The binder covers a largely hydrophobic surface of large ribosomal subunit protein uL14 from Neorickettsia sennetsu, where valine-rich strands meet loops that offer nonpolar side chains and backbone hydrogen-bonding groups. All structures and binding outcomes here come from computation, not from measurement.

Target sequence: MIKKETVLDVADNSGARKVLCIGISGSKKTASIGDVITVSVKKCIPVGKVSAGSIHRAVVVRVKKRSSSSIVVFGDNAVVLLNKQNEMIGTRVFGPTDSLLRRNKGFAKISSLSQEVFQ

The first parent sequence, a 68-residue minibinder with three helices: SEAEHRYFILLARLRGVQVAPEAPRAERIARLRRALRGLRNDPDRHLRSFRRLRAAARRELRRVEREQ

Backbone model:
């Protein structure tokens, strides 16, 4: 469950590593895959495209908990960052398999997850 | 997989347009057309998830084109 004060991993190559959710768009109290949230950068690489403390919009691409009957549980909550023009800062997205291969072998089925997002 | 990575890039691009309705109409149309070109050329464009994302992007483009 992603809400205000949730710390999330960053799944793009923007340079940010960890972000804090400070707001959720659309008058929602929780965010799901595909939702837009406002984040503050908490950790980043020294020469990346973003700075610690900077504020960005972000799109949720992984959620640690799922309620769907066909769900594979992700090992983390993850976002990709947008710039002030609401375009992606990064050029690549690291999927669950890339991130999870360093820690464990859990990953989601694309077709099941994608259908839930758009139903 | 690479299909999963490309899917989320395209999803993020669509959502970026949808959350900024105050951006200039021409800019929003150009971004949606760029996203649709990517979806049309994607090697996984026949997957149900990609077809649904393309349909969502087409619906958004038509909606923005009707703004007047």
């Amino acid at each position: 469950m992603i809400k205000k004060e949730t710390v999330l991993d960053v799944a793009d190559n923007s340079g940010a590593r960890k972000v804090l959710c400070i707001g959720i768009s659309g008058s929602k109290k929780t965010a799901s895959i595909g939702d837009v949230i406002t984040v503050s950068v908490k950790k980043c690489i020294p020469v990346g495209k973003v700075s610690a403390g900077s504020i960005h919009r972000a799109v949720v691409v992984r959620v640690k908990k799922r309620s769907s009957s066909s769900i594979v549980v992700f090992g983390d909550n993850a976002v990709v960052l947008l710039n002030k023009q609401n375009e992606m800062i990064g050029t690549r997205v690291f999927g669950p398999t890339d991130s999870l291969l360093r820690r464990n072998k859990g990953f989601a089925k694309i077709s099941s997850l994608s259908q839930e997002v758009f139903q | 997989s690479e299909a999963e990575h490309r899917y989320f890039i395209l999803l993020a691009r669509l959502r970026g347009v949808q959350v900024a309705p105050e951006a200039p109409r021409a800019e929003r149309i150009a971004r949606l057309r760029r996203a649709l070109r990517g979806l049309r050329n994607d090697p996984d464009r026949h997957l149900r998830s990609f077809r649904r994302l393309r349909a969502a992007a087409r619906r958004e483009l038509r909606r923005v084109e009707r703004e007047q």

## Design 1

What does A12M, in helix 1, do to binding?

Result: Computed binding goes down. Binder Ala12 rests against target Val59 and Met88, whereas the mutant cannot be placed reliably. Methionine is probably too long for this space.

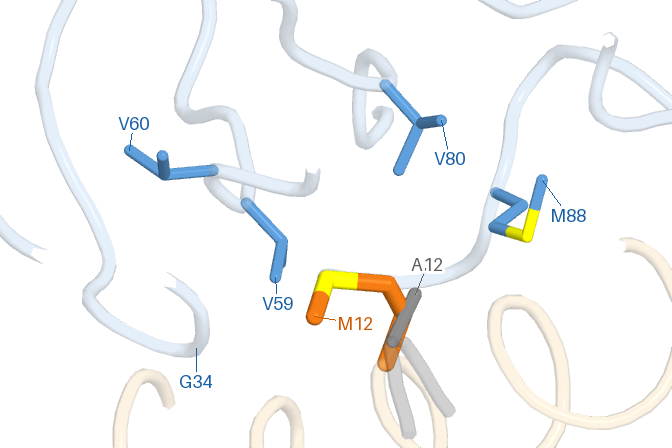
A12M overlaid on the parent pose, with the old side chain gray, the new one orange, and target residues including Val59 and Met88 blue. Dashes in these pictures mark polar contacts in a single prediction; some don't hold up in repeat predictions, and the text doesn't count them.

## Design 2

How does H5S, early in helix 1, fare?

Result: It underperforms in silico. Binder His5 hydrogen-bonds to the backbone of target Val93 and touches Val93 and Phe94. With serine the pose is uncertain, so this parent sequence may depend on those contacts.

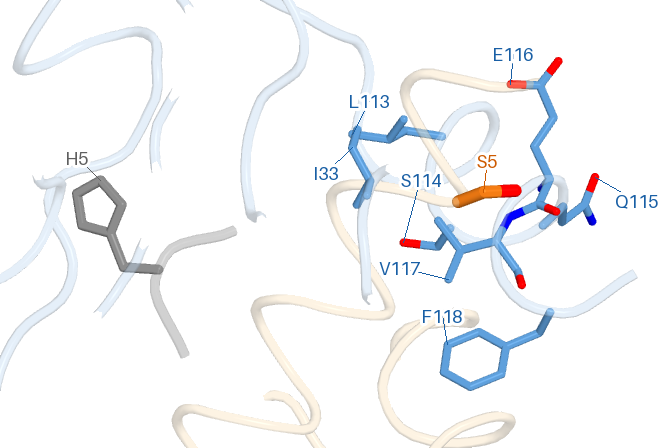
H5S overlaid on the parent pose, with target Ile33 and Leu113 through Phe118.

## Design 3

What follows when Y7S removes a ring from helix 1?

Result: The design is a poorer predicted binder. Binder Tyr7 lies against target Phe118, an aromatic pairing that serine cannot supply, which may explain why no clear pose emerges.

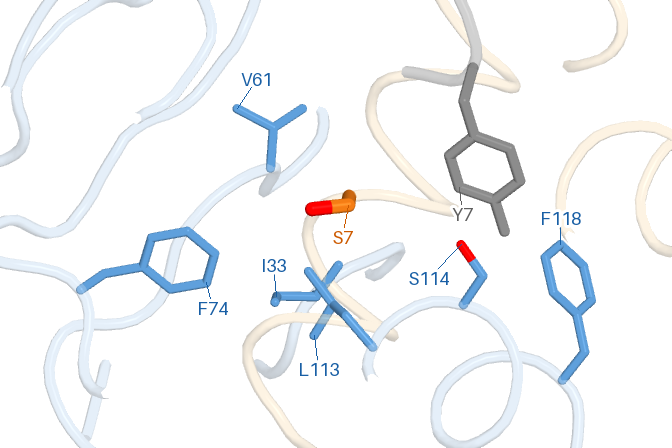
Y7S overlaid on the parent pose, with target residues including Ile33, Val61 and Phe118.

## Design 4

Does A3M, near the start of helix 1, matter?

Result: It is predicted to be deleterious. Binder Ala3 has no consistent target partner, so its contacts do not explain why the mutant's placement is unreliable.

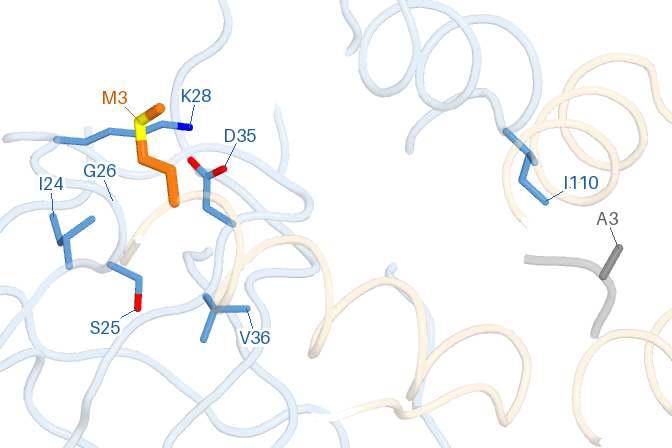
A3M overlaid on the parent pose, with target residues including Ile24, Val36 and Ile110.

## Design 5

What is the effect of L11Y, midway along helix 1?

Result: It is predicted to diminish binding. Binder Leu11 meets target Phe118, but the tyrosine variant has no dependable pose. A bulkier ring with a polar tip may fit poorly here.

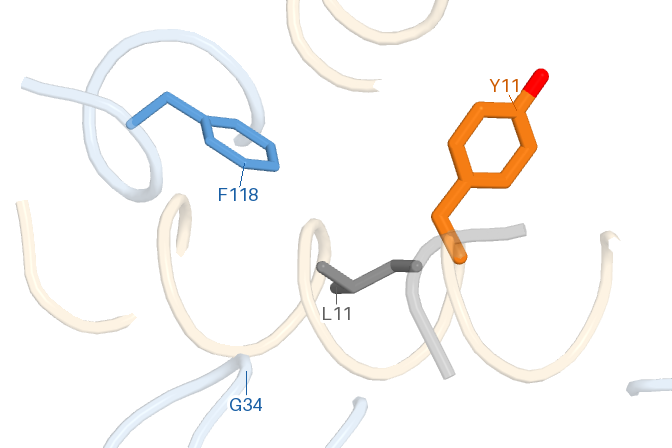
L11Y overlaid on the parent pose, with target Gly34 and Phe118.

## Design 6

What happens when E4K reverses a charge in helix 1?

Result: Computed binding goes down. Binder Glu4 only grazes target Ile110, too little to explain the uncertain pose with lysine. One possibility is that positive charge suits the helix's N-terminal end less well.

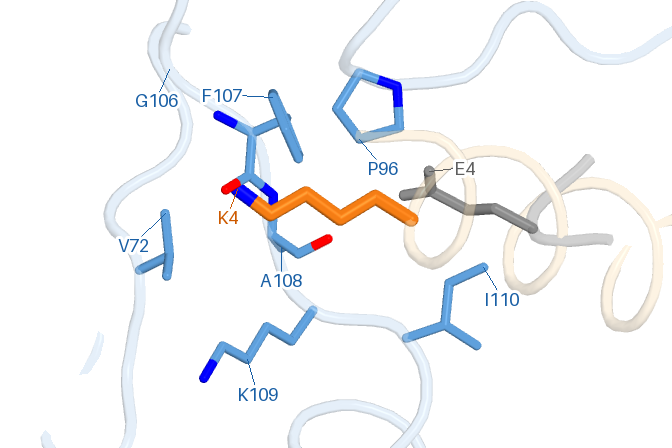
E4K overlaid on the parent pose, with target residues including Phe107, Lys109 and Ile110.

## Design 7

How does A56E, in helix 3, compare with the parent sequence?

Result: Computed binding goes up sharply, and A56E is carried forward. Binder Ala56 touches target Phe118, while Glu56 has no lasting contact. The binder shifts, bringing its Glu4 and Ser49 against Phe118, and its Arg31 loses a salt bridge to target Glu87. The gain plausibly comes from this repositioning.

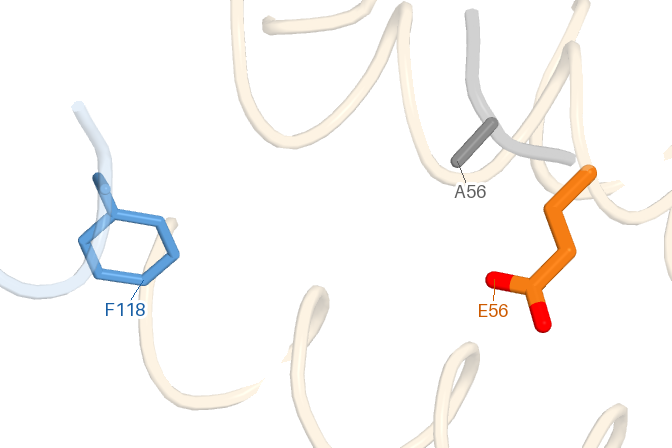
A56E with target Phe118.

## Design 8

With Glu56 in the binder, what does H5G do in helix 1?

Result: The design is a much poorer predicted binder. Binder His5 now leans on target Arg92 and still hydrogen-bonds to the Val93 backbone. Glycine removes that side chain and tends to loosen helices; either could explain the lack of a clear pose.

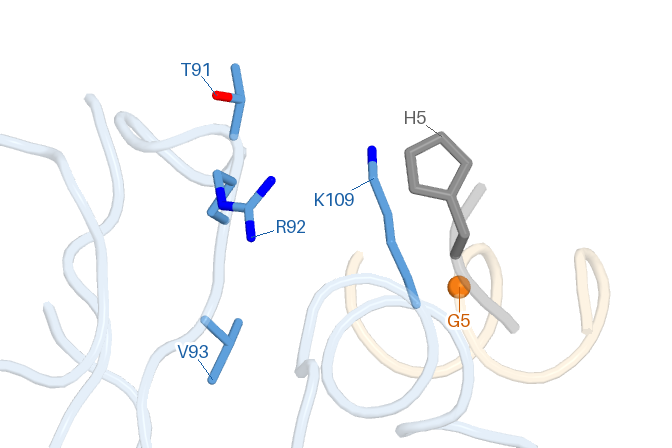
H5G with target Thr91, Arg92, Val93 and Lys109.

## Design 9

What comes of adding a charge to helix 3 with S49D?

Result: It is predicted to be strongly deleterious. Binder Ser49 touches target Phe118 and hydrogen-bonds to its backbone, whereas the mutant's position is unresolved. Aspartate lacks serine's hydrogen-bond donor, and its charge may be unwelcome beside the ring.

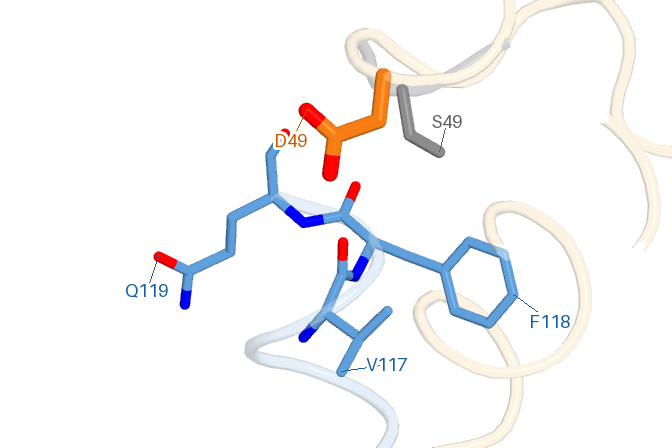
S49D overlaid on the parent pose, with target Val117, Phe118 and Gln119.

## Design 10

Does R63A, late in helix 3, change anything?

Result: Computed binding goes down steeply. Binder Arg63 makes no regular contact with the target, yet the mutant cannot be placed with confidence. The contacts leave this unexplained.

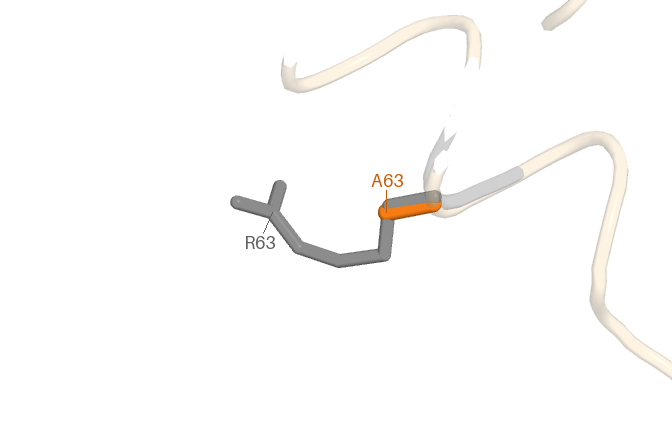
R63A overlaid on the parent pose, with no target residue near enough to draw.

## Design 11

How does A35I, in helix 2, perform?

Result: It outperforms the parent sequence in silico, and A35I/A56E becomes the new parent. Neither Ala35 nor Ile35 of the binder steadily touches the target, so the benefit may be indirect, perhaps through packing between the binder's helices.

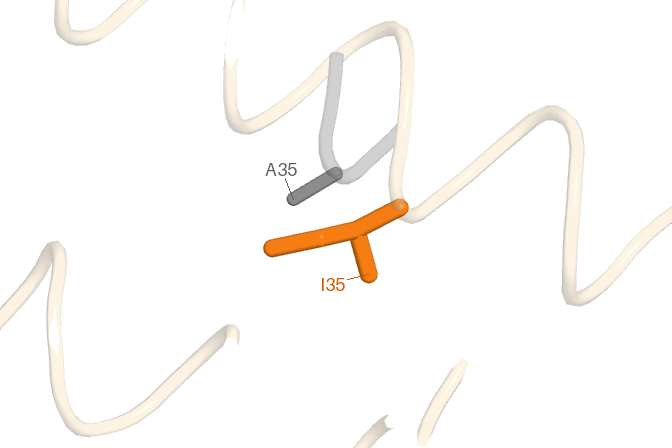
A35I, with no target residue near enough to draw.

## Design 12

What happens when I9F adds a ring to helix 1?

Result: It is predicted to be neutral and is not kept. Binder Ile9 contacts target Met88, and Phe9 also reaches Thr91 and Val93. As the pose shifts, binder Glu4 trades target Phe118 for Phe107, and binder His5 trades packing against target Arg92 for Val93 and Phe94. Gains and losses seem to cancel.

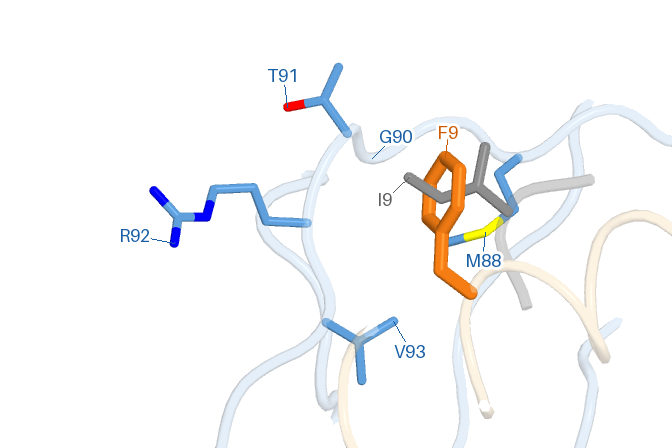
I9F with target residues including Met88, Thr91 and Val93.

## Design 13

What does S1W do at the binder's N-terminus?

Result: It is predicted to diminish binding. Binder Ser1 has no settled partner, and Trp1 merely brushes target Gly95. Binder His5 and Ile9 gain packing against target Val93, so the contacts do not account for the decline.

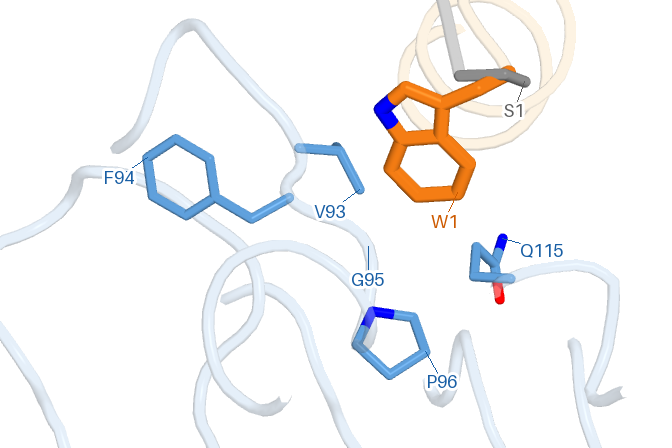
S1W with target residues including Val93, Phe94 and Gly95.

## Design 14

How does H5G fare in the A35I/A56E parent sequence?

Result: It is predicted to be beneficial and is carried forward. Binder Gly5 only skims target Val93, giving up histidine's hydrogen bond there and its contact with Arg92. The backbone of binder Val19 also loses a hydrogen bond to target Arg57. These losses do not explain a gain. Only A35I separates this design from design 8, which suggests that the effect of H5G depends on the surrounding sequence.

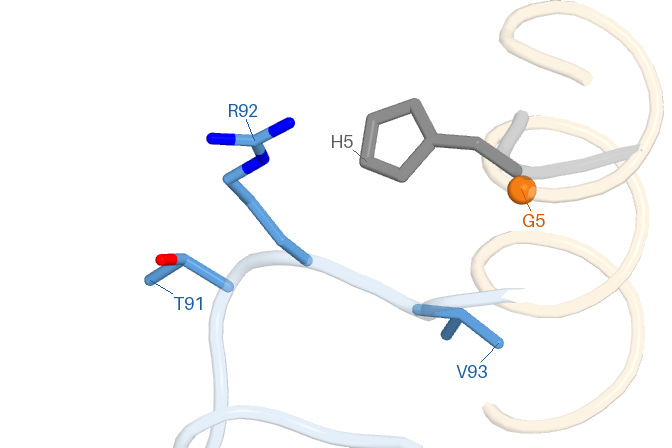
H5G with target Thr91, Arg92 and Val93.

## Design 15

What follows from R31I in helix 2?

Result: The design underperforms by a wide margin in silico. Binder Arg31 hydrogen-bonds to the backbones of target Gln85 and Asn86, probably anchoring helix 2 to that loop. Short, nonpolar Ile31 holds no contact, and a new one between binder Arg48 and target Gln119 does not compensate.

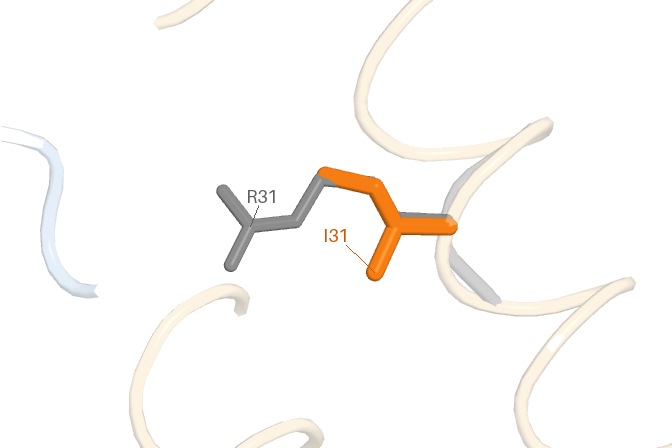
R31I, with the parent binder overlaid on the new pose and no target residue near enough to draw.

## Design 16

How does F8L, in helix 1, affect binding?

Result: Computed binding goes down. Binder Phe8 spans target Ile33, Val61 and Val93, while Leu8 reaches only the valines. The broader ring appears to cover this hydrophobic patch better.

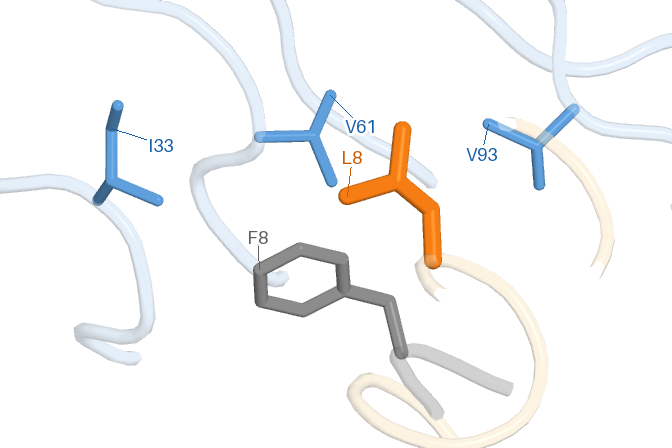
F8L with target Ile33, Val61 and Val93.

## What the predictions favor

The best design, H5G/A35I/A56E, is a far better predicted binder than the starting sequence, and its interface is modelled with confidence.

Its sequence: SEAEGRYFILLARLRGVQVAPEAPRAERIARLRRILRGLRNDPDRHLRSFRRLRAEARRELRRVEREQ

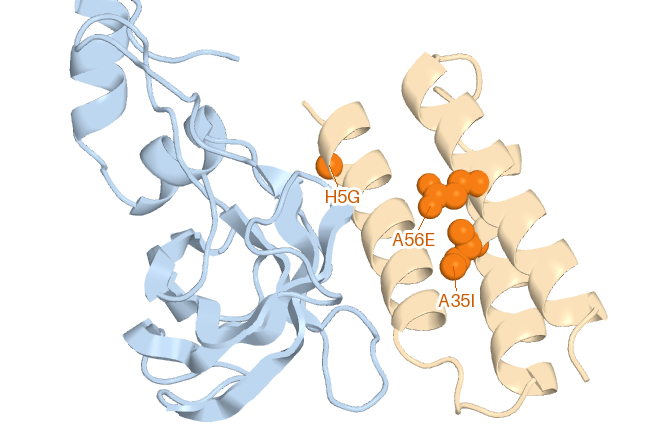
The whole final complex, with the target pale blue, the binder pale orange and the side chains changed by H5G/A35I/A56E as orange spheres.

The predictions favor a hydrophobic face on binder helix 1: an aromatic Phe8 over target Ile33, Val61 and Val93, isoleucine or phenylalanine at position 9 against target Met88, a small Ala12 beside target Val59 and Met88, and Val19 against target Val36, Arg57 and Asn86. Long hydrogen-bond donors complete the interface, with binder Arg15 reaching the backbone of target Gly34 and binder Arg31 that of target Gln85 and Asn86. The roles of binder Arg15 and Val19 rest on modelled contacts alone.

Away from the final contacts, the predictions favor Glu56 and Ile35 in the binder, and Gly5 only once Ile35 is present. In the parent sequences tested, they disfavor methionine at binder position 12, leucine at 8, isoleucine at 31, and Y7S, L11Y or S49D near target Phe118. They also argue against assuming that residues without target contacts, such as binder Ala3 and Arg63, can be changed freely.